The target is a bacterial corrinoid adenosyltransferase. Its binding site is mostly helical, with hydrophobic side chains among polar and often acidic ones.

Target sequence: MARLTRITTRTGDSGQTGLADGSRVAKDSLRIQVLGDLDELNAALGLLAVEMRPLALEVIIPDIQQKLFSLGGETALPGHEELNGEAVGLLEMWQENLNEQLPPLEEFILPGGTRAAAQAHVARAVCRRTERSLWRLSHKEKVNFESLKYLNRLSDLLFDLARFLNHEAGAEETTWKREK

The starting design is a 70-residue helical minibinder: MTAEEIRRVAREGAKKYPKEVKEYPKEEQKEIWKEAKKEVRERLRGRPVTEKDIGRASFVMWNMIVLNLH

Co-folded model of the target and the binder:
């Protein structure tokens, strides 16, 4: 059962200002940044879910949102690890199964197409930023490597998801054209 | 096919699988993906369905199996 009280608690109200050395302050700042990025990513996925109507994909986003919440929880509790290789493997299988239904991609594509596909690209960009934030935190303290892999695989999946959404809708994808 | 028809076919097929499939090695999960497609084709035999319908139902069934939603 989800721990809804963790999100709805007054975390800002508990703004503890205990004295800490510079290393502790830097880790707390990076941790807060990761938590904020995860919250934004989760919200972007929520918006994506509103735009998506393909039945085959309706379970993917809720599962990912649950996993991102777990990632937030382990980030908030240093030393706690919740995401594992099974979560990463599921993203890889989803991407593989979507890719089977797509033609080969031989050109760089620009984000766009249907509203859902465009939103998937937005979520991908946020996911990539979230991954960078988690890597920066990892330089200051040990983080769950499966969570780093999870964000990496999620960005790859969102790319193929955007392609799939356009493919299902019959929308063409704009390719990048090099200037002469 | 309607969304309810797709969910029904997927749920009925997913009932054949244990709850521990997500813990299986990836190669076995890939085989179950192939089996899910065969199961969907069999259940929809004789109906005027498209390959897109097959893909949708198979993907939903696969998700129900690995997410234990059946």
């Amino acid at each position: 059962m989800a721990r809804l009280t963790r999100i709805t608690t007054r975390t800002g109200d508990s703004g503890q200002t205990g004295l800490a050395d510079g290393s502790r302050v830097a880790k707390d700042s990076l941790r807060i940044q990761v938590l904020g990025d995860l919250d934004e990513l989760n919200a972007a996925l929520g918006l994506l879910a509103v735009e998506m109507r393909p039945l085959a994909l309706e379970v993917i986003i809720p599962d990912i949102q649950q996993k991102l919440f777990s990632l937030g929880g382990e980030t908030a509790l240093p030393g706690h690890e919740e995401l594992n290789g099974e979560a990463v493997g599921l993203l890889e299988m989803w991407q593989e199964n979507l890719n089977e239904q797509l033609p080969p991609l031989e050109e760089f594509i620009l984000p766009g197409g249907t509203r859902a596909a465009a939103q998937a690209h937005v979520a991908r960009a946020v996911c990539r930023r979230t991954e960078r934030s988690l890597w920066r935190l990892s330089h200051k303290e040990k983080v769950n490597f499966e969570s780093l892999k999870y964000l990496n695989r999620l960005s790859d999946l969102l790319f193929d998801l955007a392609r799939f959404l356009n493919h299902e809708a019959g929308a063409e994808e704009t390719t990048w054209k090099r200037e002469k | 096919m309607t969304a309810e028809e797709i969910r029904r076919v997927a749920r009925e097929g997913a009932k054949k699988y244990p709850k521990e499939v997500k813990e299986y090695p990836k190669e076995e999960q890939k085989e179950i993906w192939k089996e899910a497609k065969k199961e969907v084709r069999e259940r929809l035999r004789g109906r005027p369905v498209t390959e897109k319908d097959i893909g949708r139902a198979s993907f939903v069934m696969w998700n129900m199996i690995v997410l234990n939603l059946h």

All structures and outcomes here come from model predictions, not from experiments. Each mutant changes the binder and is compared with the running best from which it is made.

## Mutant 1: L67->H

With L67->H included, the binder is predicted to underperform the starting design. L67, in helix 4, rests against target V59 and W94. Histidine leaves the binder without a reliable placement, perhaps because it is too polar for this patch.

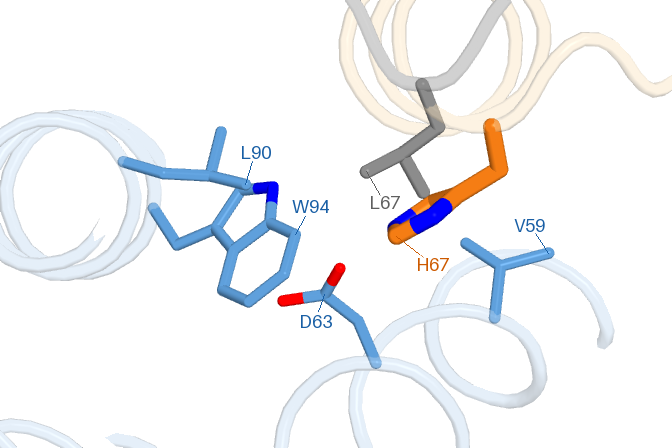
L67->H, with the old side chain gray, the new one orange, and target V59, D63, L90 and W94 blue. Each close-up shows one of several predicted models, with close polar atoms joined by dashes; a bond that most other predictions lack is treated as absent in the text.

## Mutant 2: W62->H and V66->Y

After W62->H and V66->Y, the binder is expected to bind more loosely. In helix 4, W62 covers target M93, while V66 only grazes target L90. The mutant's pose is uncertain, and either the smaller ring at 62 or the extra bulk at 66 could be responsible.

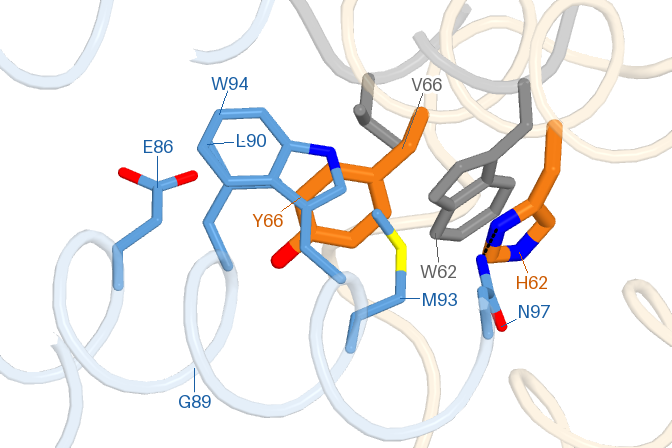
W62->H and V66->Y near target L90, M93 and W94.

## Mutant 3: W33->G and R56->N

In the model, W33->G with R56->N appears to compromise binding. W33, in helix 3, lies against target N97 and hydrogen-bonds to target E100; R56, in helix 4, forms a salt bridge with target E168. No dependable pose emerges. The missing ring, the lost charge and glycine's tendency to loosen helices are all plausible causes.

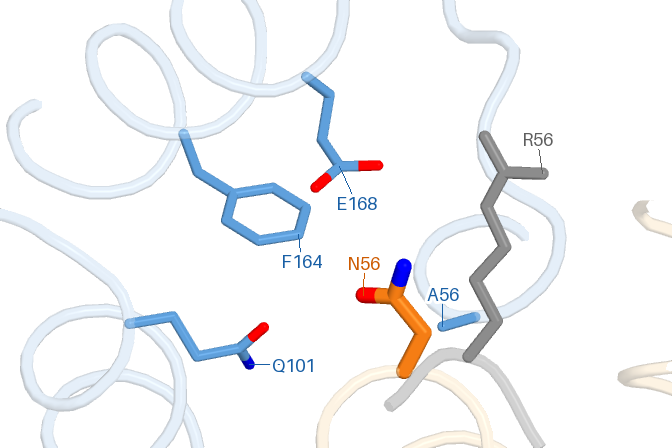
R56->N near target A56, F164 and E168.

## Mutant 4: D53->E and L67->I

For the binder carrying D53->E and L67->I, predicted association is strongly favored over the running best. Both sit in helix 4. Position 53 has no lasting target contact before or after, while I67 keeps target W94 and trades target V59 for D63.

Elsewhere, A3 gains target P54 and A56, and I6 also reaches target A56. R7 leaves target L55, F59 leaves target A56, and K37 loses its salt bridge to target E100. Glutamate may stabilize the helix better than aspartate, but this pair does not separate the mutations' effects. Both carry forward.

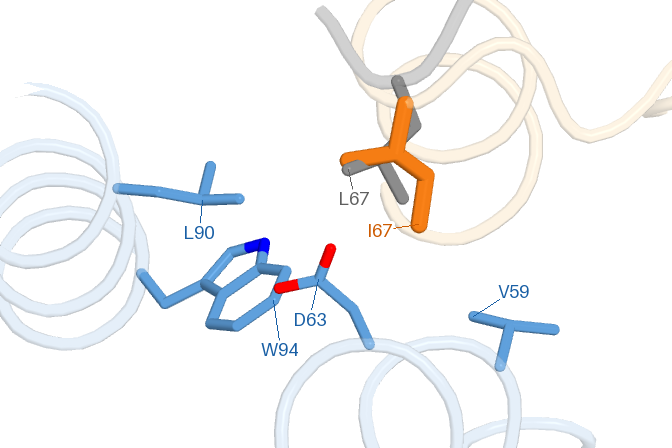
L67->I near target V59, D63 and W94.

## Mutant 5: R56->K and N63->F

Predicted binding with R56->K and N63->F worsens sharply. R56 now lies along target L55 and L57 while pairing with target E168. N63, also in helix 4, nestles among target V59, I60 and W94, hydrogen-bonding to the last. The mutant cannot be placed reliably. Lysine has less reach, and phenylalanine adds bulk without that hydrogen bond; either could matter.

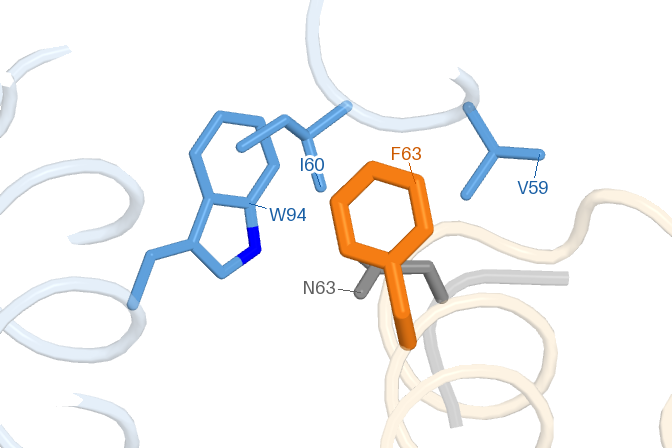
N63->F near target V59, I60 and W94.

## Mutant 6: R56->L

As long as R56->L is included, the binder is expected to fall far short of the running best. Leucine keeps target L55 and L57 and adds target F164, but forfeits the salt bridge to target E168. A3 also loses target A56, and V60 loses target V59. Extra hydrophobic contact apparently cannot replace the charge pair.

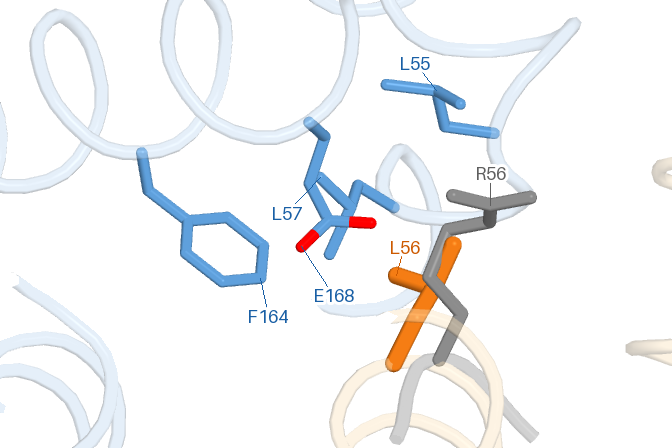
R56->L near target L55, L57, F164 and E168.

## Mutant 7: A3->M

After A3->M, the modelled binder likely binds much more loosely. A3, in helix 1, tucks against target P54 and A56. With methionine the pose is unresolved, suggesting too little room for a long side chain.

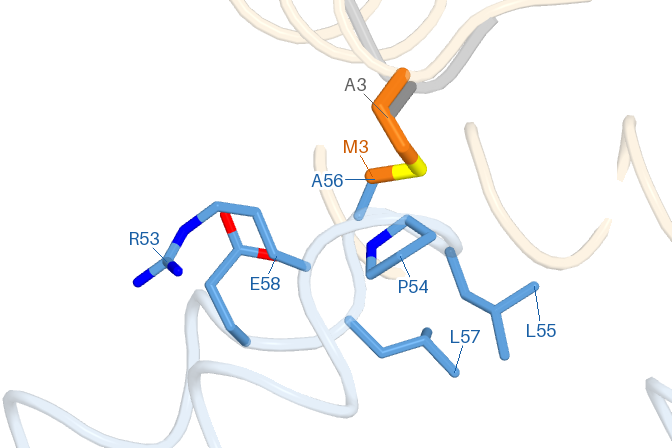
A3->M laid onto the earlier design's pose, near target P54, L55 and A56.

## Mutant 8: S58->A

By prediction, S58->A appears to boost binding. Neither residue holds a target contact from this helix 4 position, but neighboring F59 gains target V59, and W62 gains target N97. Alanine favors helices more than serine does, so it may steady these interface residues indirectly. The mutation carries forward.

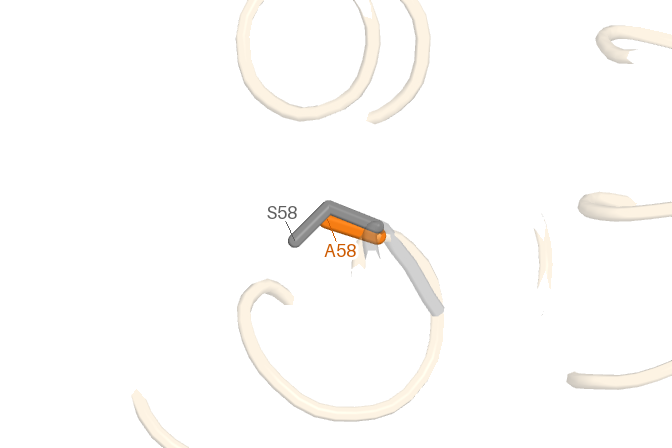
S58->A, with no target residue close enough to be drawn.

## Mutant 9: K22->R

With K22->R, computed association is strongly disfavored relative to the running best. K22, in helix 2, has no persistent target contact, whereas arginine approaches the positively charged target K67, so repulsion is a plausible cause. The contacts gained with S58->A vanish, although W33 gains a hydrogen bond to target E100 and F59 meets target W94.

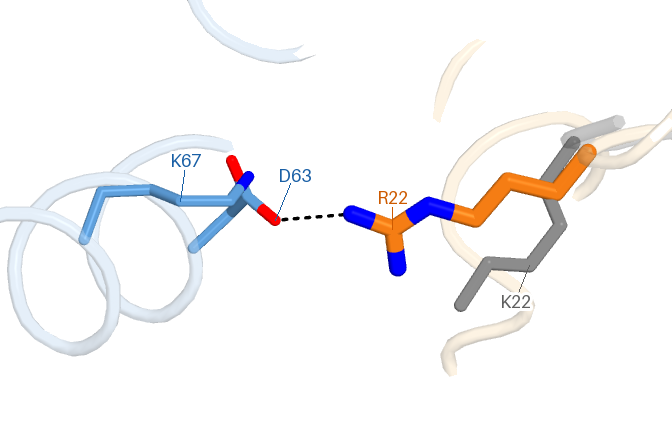
K22->R near target D63 and K67.

## Mutant 10: R56->L

Modelled binding with R56->L, now in the binder containing A58, worsens greatly. Leucine again reaches target F164 and gives up target E168. W33 and K37 pick up target E100, but F59 loses target V59 and W62 loses target N97. The same outcome in two backgrounds strengthens the case for arginine's salt bridge.

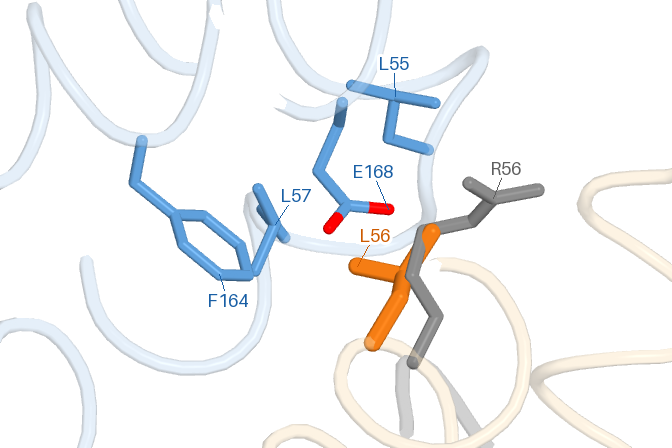
R56->L beside target L55, L57, F164 and E168.

## Mutant 11: Q29->E and W62->Y

With Q29->E and W62->Y included, the binder is predicted to trail the running best badly. Q29, in helix 3, rests on target M93, while glutamate only brushes target L90 and M93. W62 spans target M93, W94 and N97, of which tyrosine keeps only M93. Among other shifts, K30 loses its salt bridge to target E96, and E23 nears the like-charged target E86. Reduced coverage and added negative charge may both contribute.

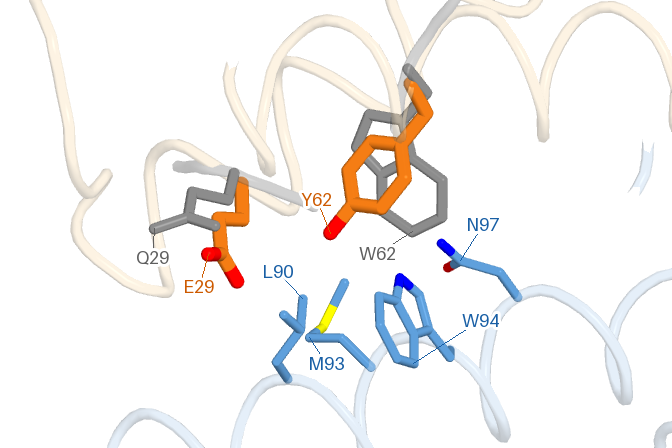
Q29->E and W62->Y near target L90, M93, W94 and N97.

## Mutant 12: Q29->I

After Q29->I, much looser binding is expected. The glutamine lying against target M93 gives way to a branched, nonpolar side chain, and no trustworthy pose results. Glutamine's reach and flexibility may suit this spot better.

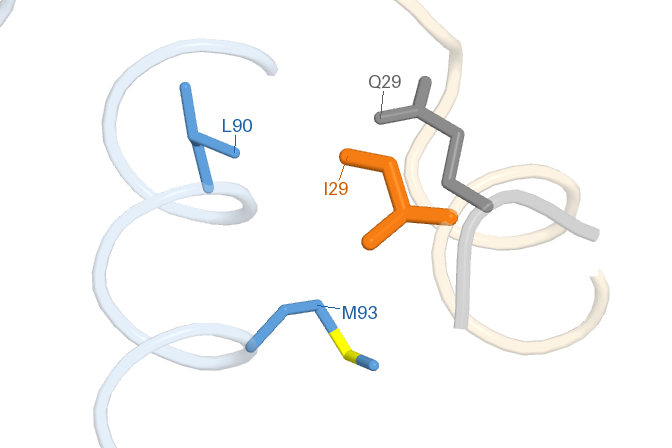
Q29->I near target L90 and M93.

## Mutant 13: I6->W and R56->M

In the model, I6->W with R56->M appears to compromise binding severely. I6, in helix 1, touches target A56, where tryptophan may be too large, and methionine cannot form the salt bridge to target E168. The mutant's placement is uncertain, and the two effects cannot be separated.

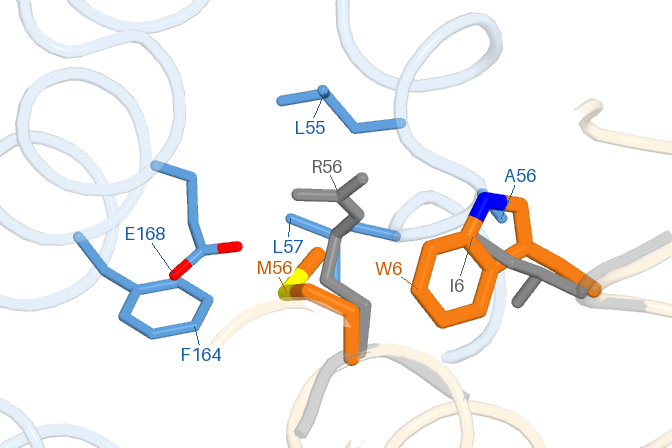
I6->W and R56->M laid onto the earlier design's pose, near target L55, A56, L57 and E168.

## Mutant 14: R7->L

For the binder carrying R7->L, predicted association is disfavored. R7, in helix 1, hydrogen-bonds to the backbone of target R53, pairs with target E58 and touches target A56. Leucine keeps only the last contact, and F59 loses target V59. The polar bonds seem to outweigh arginine's closeness to the positive charge of target R53.

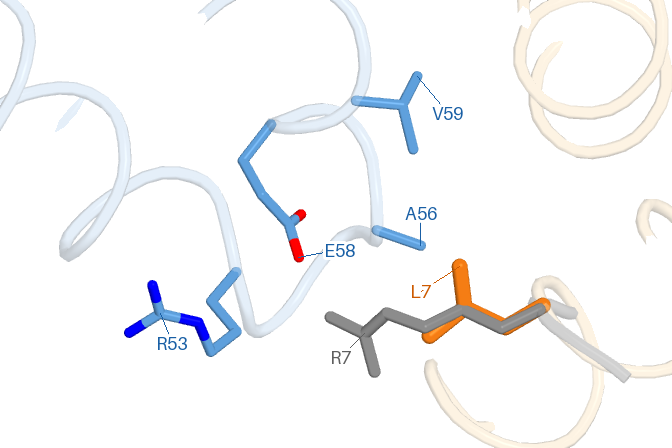
R7->L near target R53, A56 and E58.

## Mutant 15: V60->M

Computed binding with V60->M worsens markedly. V60, in helix 4, meets target A56. Methionine keeps that contact and adds target V59, while W62 loses target N97. The longer side chain may nudge the helix out of position.

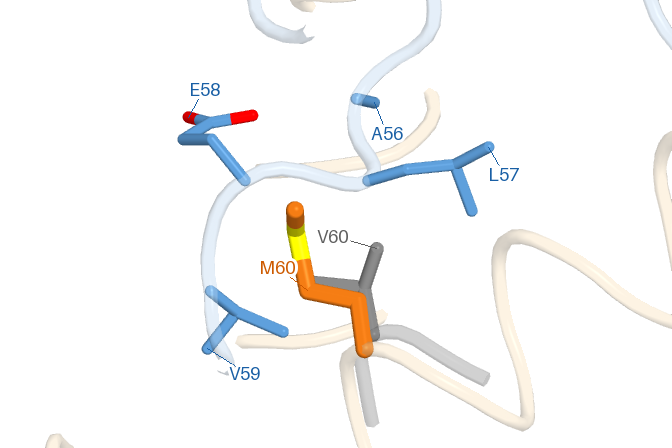
V60->M near target A56 and V59.

## Mutant 16: I67->L

As long as I67->L is included, the binder is predicted to outbind the running best by a wide margin. Both side chains touch target D63 and W94. R7 moves away from the charge of target R53 and F59 loses target N97, but the contacts do not clearly explain the gain. Leucine's stronger helix preference may help.

This return to the starting residue is kept. It suggests that D53->E drove the gain in mutant 4, although that mutation is never tested alone.

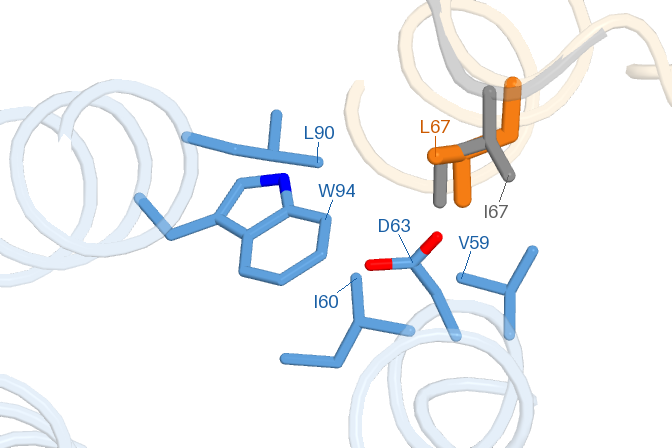
I67->L near target V59, D63 and W94.

## What the target wants

Mutant 16 is the overall best, with far better predicted binding than the start: MTAEEIRRVAREGAKKYPKEVKEYPKEEQKEIWKEAKKEVRERLRGRPVTEKEIGRAAFVMWNMIVLNLH

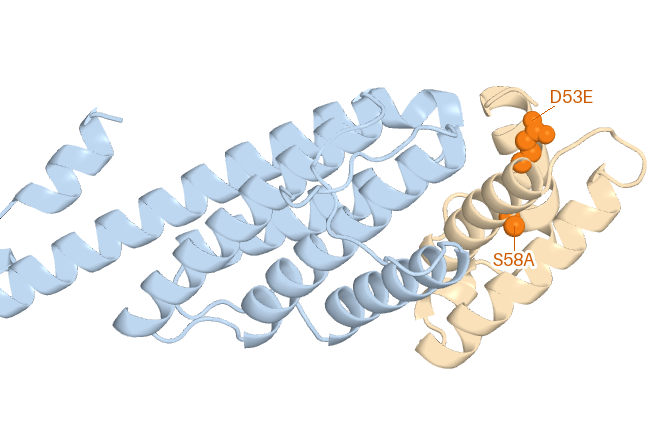
The final complex, with the target pale blue, the binder pale orange, and D53->E and S58->A as orange spheres.

The two net mutations, D53->E and S58->A, make no lasting target contact, so the predictions seem to reward support for helix 4. That helix carries the hydrophobic center of the interface: F59 meets target L57, V59, I60 and L98, while W62, N63 and L67 gather around target W94. The predictions favor leucine at binder position 67. They also favor keeping W62's broad ring, N63's hydrogen bond and W33's ring against target N97 and Q101, though these three are changed only in double mutants.

Around this center, the predictions favor arginines at binder positions 7 and 56, paired with target E58 and E168, and glutamine at 29 against target M93. Near target A56, they prefer the binder's compact A3 and V60. They disfavor adding bulk there, exchanging either arginine for a hydrophobic residue, or bringing a positive charge close to target K67.